# Nanobody variants against a DUF86 domain-containing protein

## Sequences

The target was a DUF86 domain-containing protein from Pseudomonadota, and the binder was a nanobody (VHH) of 122 residues. Both were numbered sequentially along the chains shown, not by an antibody scheme.

Target: MPRTPQKLLADAIAAGEAILAFTAGKTRQHYGLDMLLRSAVERQFEILGEAIRRLEVLDSRLALKISEHRRIIAFRNLIAHGYDSLDDDVVWQTITEKVPVLLNDARVLLDECDRQGGTK

Starting binder: QVQLVESGGGLVQAGGSLRLSCAASGRISNIISIGWFRQAPGKERDIVAAIYFEIEYDYYADSVKGRFTISRDNAKNTVYLQMNSLKPEDTAVYYCNAKSPLGGPRSVYQSWGQGTQVTVSS

Predicted complex (target, then binder):
Amino acid sequence: MPRTPQKLLADAIAAGEAILAFTAGKTRQHYGLDMLLRSAVERQFEILGEAIRRLEVLDSRLALKISEHRRIIAFRNLIAHGYDSLDDDVVWQTITEKVPVLLNDARVLLDECDRQGGTK
Amino acid sequence: QVQLVESGGGLVQAGGSLRLSCAASGRISNIISIGWFRQAPGKERDIVAAIYFEIEYDYYADSVKGRFTISRDNAKNTVYLQMNSLKPEDTAVYYCNAKSPLGGPRSVYQSWGQGTQVTVSS
Repeated sequence: MPRTPQKLLADAIAAGEAILAFTAGKTRQHYGLDMLLRSAVERQFEILGEAIRRLEVLDSRLALKISEHRRIIAFRNLIAHGYDSLDDDVVWQTITEKVPVLLNDARVLLDECDRQGGTK
Repeated sequence: QVQLVESGGGLVQAGGSLRLSCAASGRISNIISIGWFRQAPGKERDIVAAIYFEIEYDYYADSVKGRFTISRDNAKNTVYLQMNSLKPEDTAVYYCNAKSPLGGPRSVYQSWGQGTQVTVSS
């Protein structure tokens, strides 16, 4: 099935929402001590970064509307290839500072794509 | 075992610039990342920026994005933090942190420098 910008944006939003839900009410210290939580969050960052990467390939103008989209893609590469040494400080700050901004940008962009009929 | 020595702190007027250095020595061949953290009096130590060595990735806190740049000189085993457009709220002790493998997945050993004071006057 062909991927659309709407599908990619929806996937990114779902992954970002999962990250925030998983970490809701938690602290940085809890995150560092909870391997199950870290693994779950890291998986969602892989999904998030891959969705944004595919969006950039499909239509780079759309990806430019997501703040720091290239850093989110690079962060996914770090998680995928740096499995023995993720910096929990960087991950935690990405969750608390960057993910909410990305979610807002992605939601706005999805609404724009829907209003325009979502054609290729 | 990794040893880190920070330098380059000092007093500067708002709008000014400073360049911090973090020189690494010891078992440096397996360092994964070097980060800069800062701690103002009565506050927690917060990450400012980080650079990874084998994966092309750098991180900046939103409060410093666009003003600070982290970089490295592999020949000198040194990481720099170029701090431009400094503000009074940037006043803190700045610490360098290195992460190295500790054995087992996702386990790291952390090494910390002694800290260098940055004071930005209005």

Structures and outcomes alike were computed; nothing here was measured, and whether any design really binds is unknown.

## The site

In the starting model, the nanobody sat on target helices and the loop around Tyr83 to Asp87. Binder Tyr57 lay against target Ala74, Phe75 and Leu78, while Tyr59 covered Val90, Gln93 and Lys98 and hydrogen-bonded to Glu97. Around this greasy centre were charged pairs: binder Asp58 with target Arg71, Lys99 with Asp87 and Asp89, Arg106 with Glu42, Lys65 with Glu68, and Asp62 with Lys98.

Each variant was built on the best design so far, and its edits were carried forward only if it ranked higher.

## 1. p.Tyr57Val, p.Tyr59Trp and p.Gly104Arg

The predicted consequence of these three edits for complex formation was a large loss, so the starting design stayed the reference. Tyr57 and Tyr59 were the two CDR2 aromatics at the centre of the site, whereas Gly104, in CDR3, had no steady target contact. The variant's own placement was not reliable. Valine's smaller side chain probably covered less of the Ala74, Phe75 and Leu78 patch, but the three effects cannot be separated.

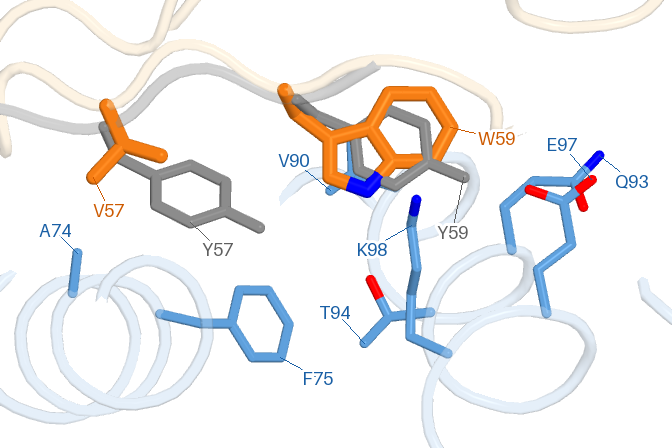
Close-up of p.Tyr59Trp and p.Tyr57Val laid onto the earlier design's pose, with old side chains gray, new ones orange and target residues including Phe75, Val90, Gln93 and Glu97 blue. Here and below, any dashes link polar atoms that lie close in one sampled model; the description keeps to bonds found in a majority of the models.

## 2. p.Tyr52Phe, p.Pro105Tyr and p.Arg106Tyr

Versus the best design so far, this triple variant was predicted to be a far weaker binder, and none of it was kept. Tyr52 (CDR2) had rested on Leu78 and hydrogen-bonded to the backbone of Asp87. In CDR3, Pro105 only grazed Tyr83, while Arg106 paired with Glu42 and hydrogen-bonded to the backbone of Tyr83. No trustworthy new pose emerged. Tyrosine at 106 has no positive charge for Glu42, a possible contributor to the loss.

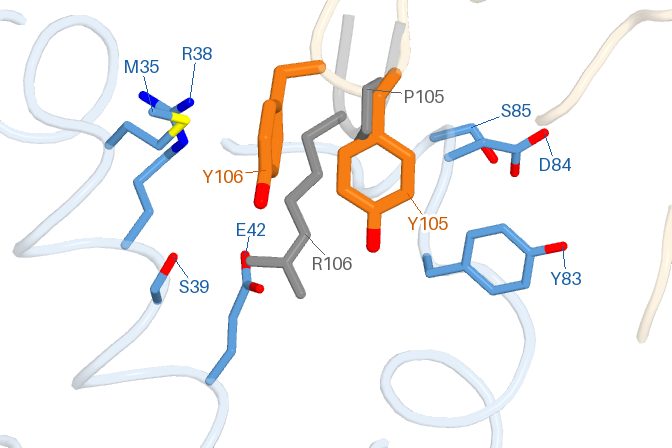
Close-up of p.Arg106Tyr and p.Pro105Tyr laid onto the earlier design's pose, with target residues including Glu42, Tyr83 and Asp84.

## 3. p.Tyr59Gln, p.Lys99His and p.Pro105Trp

As a result of these edits, predicted affinity toward the target was plainly reduced, and the starting design remained the best so far. The edits touched Tyr59 at Val90, Gln93, Glu97 and Lys98, Lys99 (CDR3) at Asp87 and Asp89, and the marginal Pro105. The new contacts could not be modelled with confidence. Histidine is mostly uncharged at neutral pH, so it was probably a poorer partner than lysine for two aspartates.

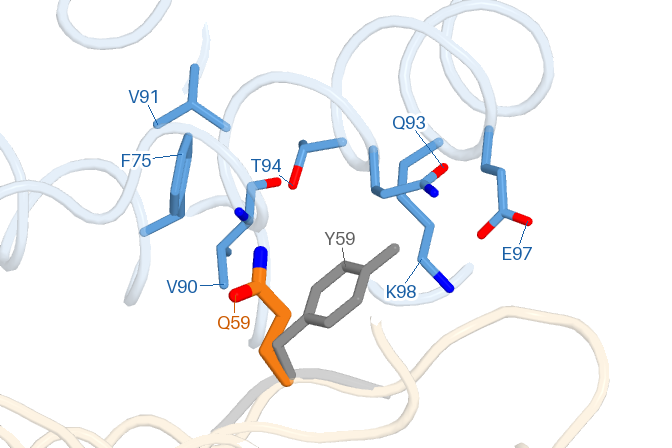
Close-up of p.Tyr59Gln laid onto the earlier design's pose, with target residues including Val90, Gln93, Glu97 and Lys98.

## 4. p.Ile32Phe, p.Lys99Tyr and p.Arg106Lys

Introducing these three edits gave a steep predicted decline in binding, and the best design so far was unchanged. Ile32 (CDR1) had sat against Ser85, Lys99 had bridged Asp87 and Asp89, and Arg106 had paired with Glu42. The model did not settle on a dependable pose. Tyrosine at 99 removed a positive charge facing two acidic residues, a likely cost, though the edits were not tested apart here.

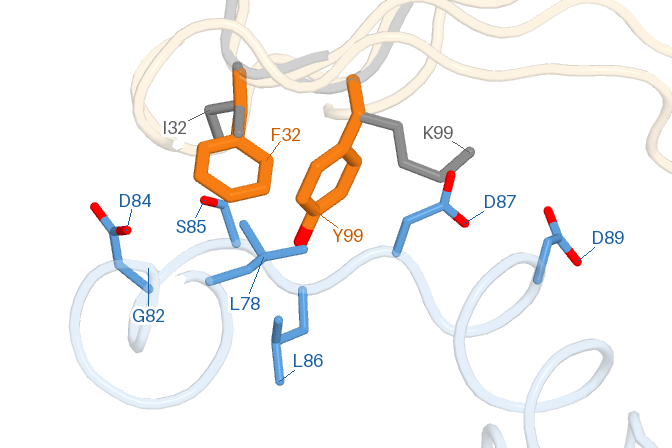
Close-up of p.Lys99Tyr and p.Ile32Phe laid onto the earlier design's pose, with target residues including Ser85, Asp87 and Asp89.

## 5. p.Ser107Asn

For this single CDR3 edit, the predicted consequence for complex formation was a loss, and Ser107 was retained. The serine had made no steady contact with the target, and the asparagine variant gave no pose worth reading in detail. The contacts therefore do not explain the result.

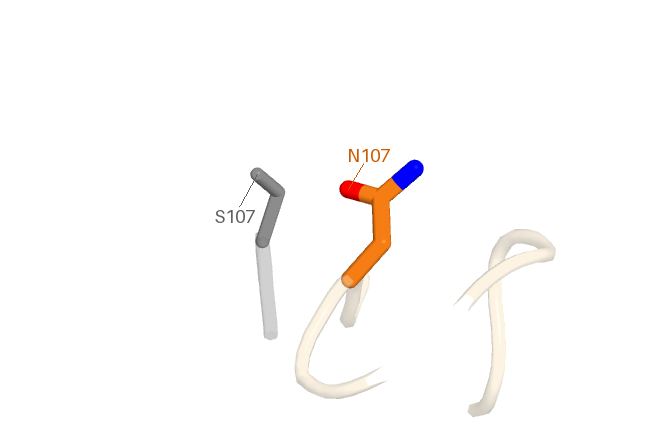
Close-up of p.Ser107Asn, with no target residue close enough to be drawn.

## 6. p.Ile32Leu, p.Ser33Gln, p.Asp58Phe and p.Tyr59Trp

Versus the best design so far, the variant with these four edits was predicted to bind far more weakly, so the starting design was kept. In CDR1, Ile32 had touched Ser85 and Ser33 had come only loosely near Asp87. In CDR2, Asp58 had formed a salt bridge with Arg71, beside the Tyr59 contacts. The new arrangement was uncertain. Phenylalanine at 58 could not pair with the arginine's charge, which may have contributed.

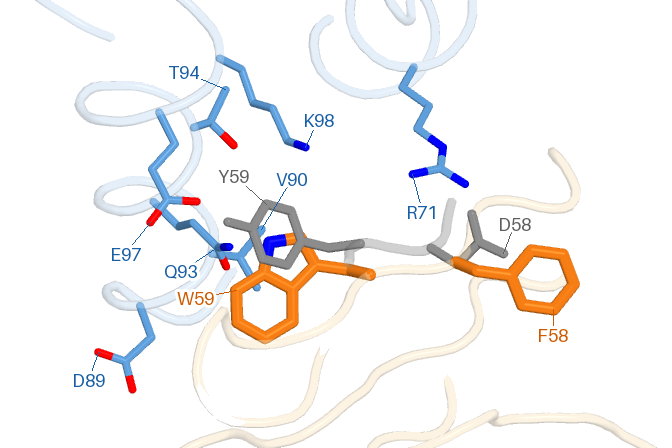
Close-up of p.Tyr59Trp and p.Asp58Phe, with target residues including Arg71, Val90, Gln93 and Glu97.

## 7. p.Tyr57Lys, p.Asp58Ser and p.Val108Gly

As a result of these edits, most of the predicted affinity toward the target was lost, and none was carried forward. Tyr57 had lain on Ala74, Phe75 and Leu78, Asp58 had paired with Arg71, and Val108 (CDR3) had rested on Ser85. The variant's contacts could not be assigned reliably. Lysine at 57 would have brought a charge to a largely hydrophobic patch, probably a poor match.

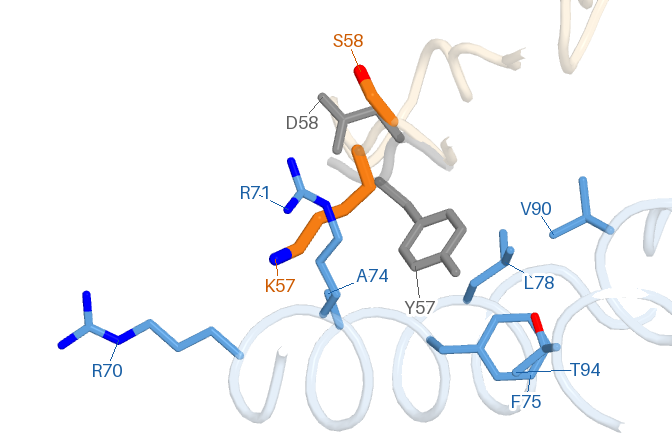
Close-up of p.Tyr57Lys and p.Asp58Ser laid onto the earlier design's pose, with target residues including Arg71, Ala74, Phe75 and Leu78.

## 8. p.Ile32Arg, p.Tyr52Glu and p.Lys99Met

Introducing this trio produced a large predicted drop in binding, leaving the starting design in place. Ile32 had met Ser85, Tyr52 had covered Leu78 and reached the backbone of Asp87, and Lys99 had held Asp87 and Asp89. The predicted pose was again too uncertain to interpret. Glutamate at 52 would have put a negative charge near acidic Asp87, a plausible source of repulsion.

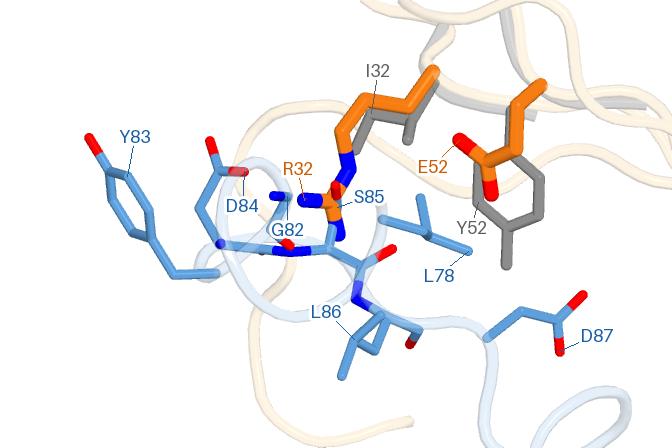
Close-up of p.Tyr52Glu and p.Ile32Arg laid onto the earlier design's pose, with target residues including Leu78, Ser85 and Asp87.

## 9. p.Arg106Lys

For this edit alone, the predicted consequence for complex formation was essentially no difference, and Arg106 was kept. Lysine preserved the salt bridge with Glu42. The side-chain hydrogen bond to the backbone of Tyr83 gave way to a backbone-to-backbone one with Gly82. Tyr57 also reached Arg71, and both the Tyr60 backbone and Asp62 hydrogen-bonded to Gln93. The shared positive charge probably explains why the exchange was tolerated.

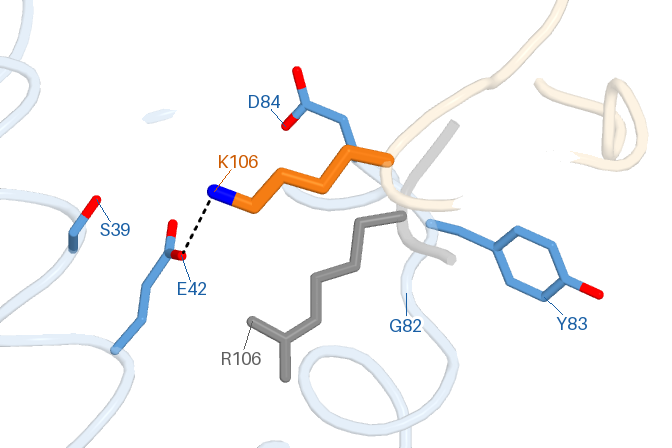
Close-up of p.Arg106Lys with the old binder laid onto the new pose, with target residues including Glu42, Gly82 and Tyr83.

## 10. p.Ile32Leu, p.Ser107Ala and p.Gln110Arg

Versus the best design so far, this variant was predicted to be the weaker binder, and the starting design stood. Ile32 had touched Ser85, Ser107 had no steady contact, and Gln110 (CDR3) only brushed Asp89. With no dependable new pose, these modest contacts do not account for the loss, nor show which edit caused it.

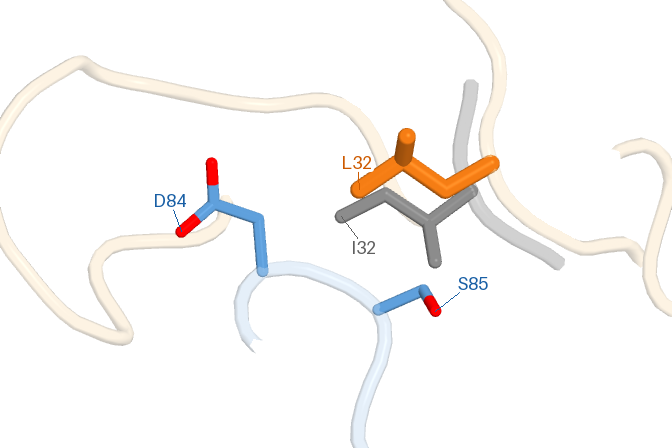
Close-up of p.Ile32Leu, with target residues Asp84 and Ser85.

## 11. p.Tyr52Asn, p.Ile55Leu and p.Tyr59Ile

As a result of these three CDR2 edits, predicted affinity toward the target fell sharply, and all were dropped. Tyr52 and Ile55 had both rested on Leu78, and Tyr59 had spanned Val90, Gln93, Glu97 and Lys98. The variant's placement was not credible enough to compare. Asparagine at 52 is smaller and more polar than tyrosine, so it probably suited Leu78 less well.

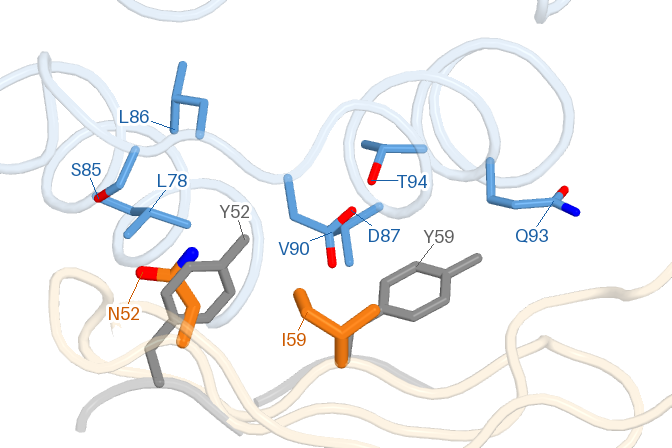
Close-up of p.Tyr59Ile and p.Tyr52Asn laid onto the earlier design's pose, with target residues including Leu78, Asp87, Val90 and Gln93.

## 12. p.Pro105Gly

Introducing this lone CDR3 edit gave a predicted decline in binding, and Pro105 was retained. The proline had made only slight contact with Tyr83, and the glycine variant could not be placed confidently. So small a contact does not explain the outcome.

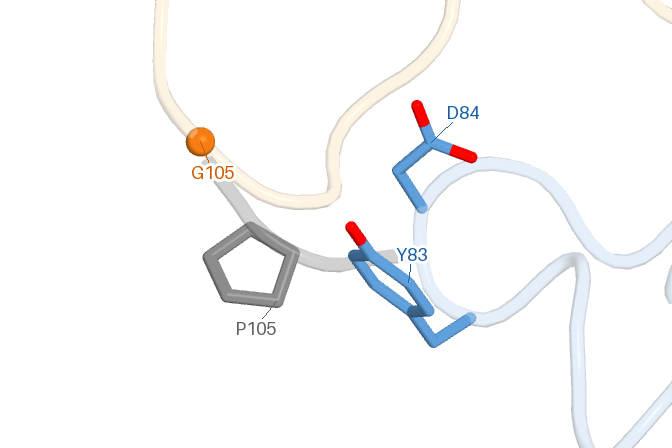
Close-up of p.Pro105Gly laid onto the earlier design's pose, with target residues Tyr83 and Asp84.

## 13. p.Ser33Thr, p.Tyr59Leu and p.Leu102Val

For these edits together, the predicted consequence for complex formation was a gain, and all three were carried forward. Thr33 now hydrogen-bonded to Asp87 and lay against it, where Ser33 had made only marginal contact. Leu59 kept Val90 and Gln93 but gave up Lys98 and Glu97. Residue 102 (CDR3) lacked a steady contact before and after. Tyr52 gained a hydrogen bond to the backbone of Ser85, and Tyr57 gained Arg71 and a hydrogen bond to Thr94. The firmer Thr33 contact may have helped, but no edit was isolated.

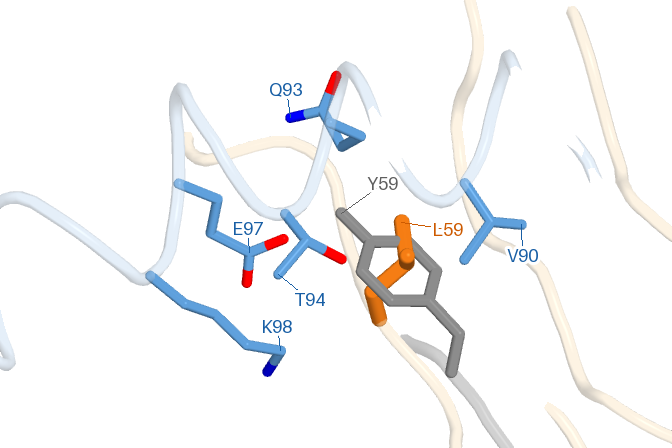
Close-up of p.Tyr59Leu, with target residues including Val90, Gln93, Glu97 and Lys98.

## 14. p.Ile55Tyr

Versus the best design so far, this single-edit variant was predicted to be the stronger binder, and Tyr55 was kept. Ile55 had rested on Ala74 and Leu78. Tyr55 held Leu78, added His81 and Gly82, and hydrogen-bonded to the backbone of both. Tyr57 moved onto Ala74 and Leu78, losing Val90, Lys98 and the Thr94 hydrogen bond, while the Asp58 backbone hydrogen-bonded to Arg71. Tyrosine's larger, partly polar side chain probably suited this mixed surface better.

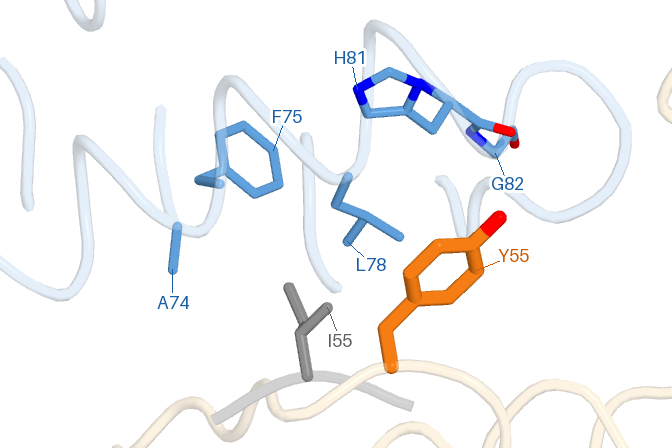
Close-up of p.Ile55Tyr, with target residues including Leu78, His81 and Gly82.

## 15. p.Ile31Leu, p.Thr33Ser and p.Leu59Tyr

As a result of these edits, predicted affinity toward the target was largely lost, so Ile31, Thr33 and Leu59 stayed. Residue 31 (CDR1) had no steady contact either way. Ser33 lost both the hydrogen bond and the packing at Asp87, while Tyr59 met Asp89, Val90 and Gln93. The whole pose shifted: Phe37 left Asp89, and Tyr52 lost its hydrogen bond to the backbone of Asp87. Losing the Thr33 contact is a possible cause, but the edits came together.

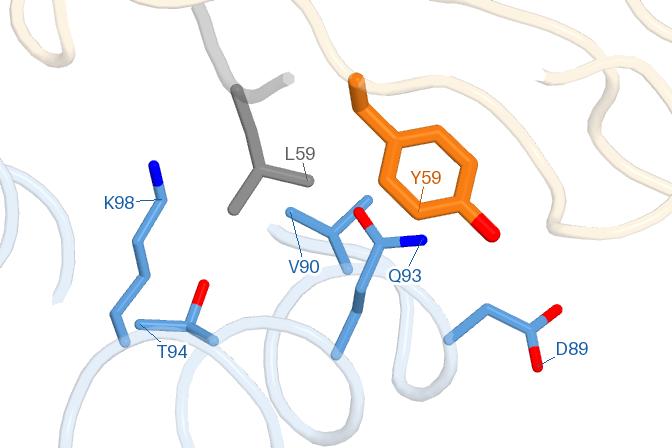
Close-up of p.Leu59Tyr, with target residues including Asp89, Val90, Gln93 and Lys98.

## 16. p.Asp58Glu, p.Lys99Asn and p.Arg106Asp

Introducing these edits gave a severe predicted decline in binding, and the best design so far was left as it was. Asp58 had paired with Arg71, Lys99 with Asp87 and Asp89, and Arg106 with Glu42, despite lying near like-charged Arg38. The new contacts were unresolved. Aspartate at 106 would have set a negative charge against Glu42, probably an unfavorable exchange.

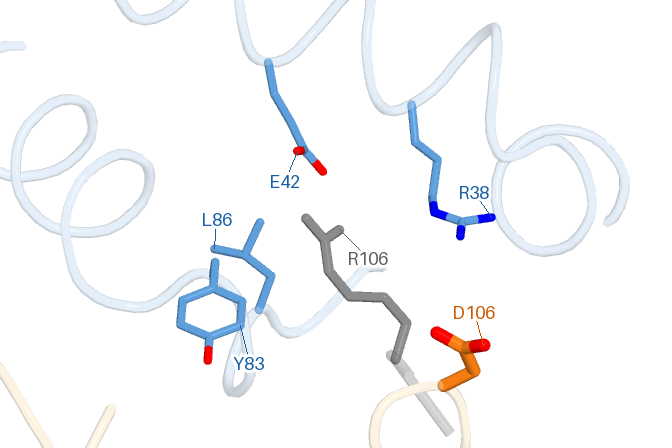
Close-up of p.Arg106Asp laid onto the earlier design's pose, with target residues Arg38, Glu42, Tyr83 and Leu86.

## 17. p.Tyr52Phe, p.Glu54Lys, p.Leu59Tyr and p.Tyr109Glu

For these four edits, the predicted consequence for complex formation was a gain, and all were carried forward. Phe52 gave up the hydrogen bond to the backbone of Asp87 but kept Leu78 and Val90 and packed against Asp87. Tyr59 recovered Lys98 and the hydrogen bond to Glu97. Lys54 (CDR2) made only a faint contact with Ser85, and residue 109 (CDR3) had no steady one. Tyr55 also reached Ser85. The wider reach of Tyr59 may have contributed, though the edits were not separated.

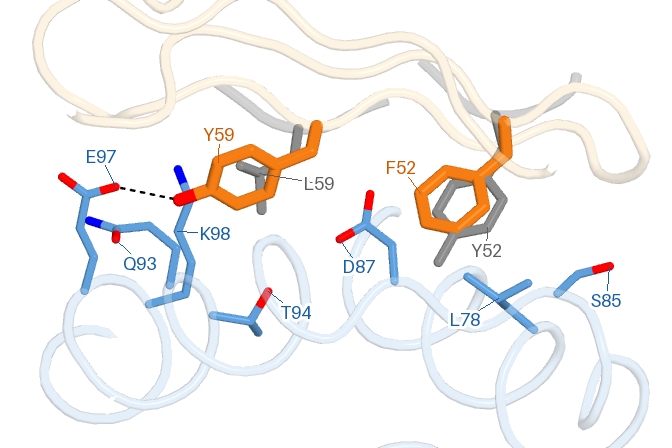
Close-up of p.Tyr52Phe and p.Leu59Tyr, with target residues including Leu78, Asp87, Glu97 and Lys98.

## The final design

The last variant was the overall best and was predicted to bind far better than the starting design. It differed from the start by p.Ser33Thr, p.Tyr52Phe, p.Glu54Lys, p.Ile55Tyr, p.Leu102Val and p.Tyr109Glu, with Tyr59 restored.

Final binder: QVQLVESGGGLVQAGGSLRLSCAASGRISNIITIGWFRQAPGKERDIVAAIFFKYEYDYYADSVKGRFTISRDNAKNTVYLQMNSLKPEDTAVYYCNAKSPVGGPRSVEQSWGQGTQVTVSS

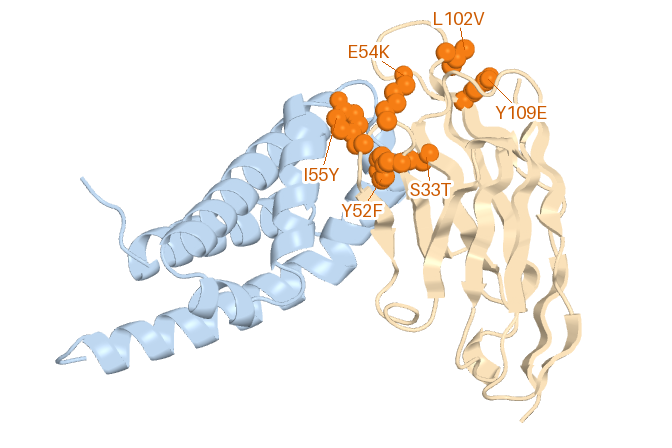
The whole final complex, with the target pale blue, the binder pale orange and side chains that differ from the start as orange spheres.

## What this target wants from a binder

The predictions favored a CDR2 rich in aromatics. The clearest case was Tyr55, which gained as a single edit and met Leu78, His81, Gly82 and Ser85. Tyr57 suited Ala74, Phe75 and Leu78; valine and lysine there appeared only in losing groups. Position 52 wanted a large side chain over Leu78: phenylalanine featured in both a losing and a winning group, asparagine and glutamate only in losing ones. At 59, tyrosine had the broadest contacts, and leucine was workable in one background.

Charge mattered around that centre. The predictions favored a positive residue at 106 facing Glu42, where arginine and lysine were equivalent, and lysine at 99 facing Asp87 and Asp89. Asp58 was best kept near Arg71; even glutamate came with a loss, though alongside other edits. Thr33 was favored for its contact with Asp87, on suggestive rather than isolated evidence.

Best avoided were uncharged replacements at 99, a negative charge at 52 or 106, and casual changes at Pro105 and Ser107, where single edits were predicted to cost binding for reasons the contacts did not reveal.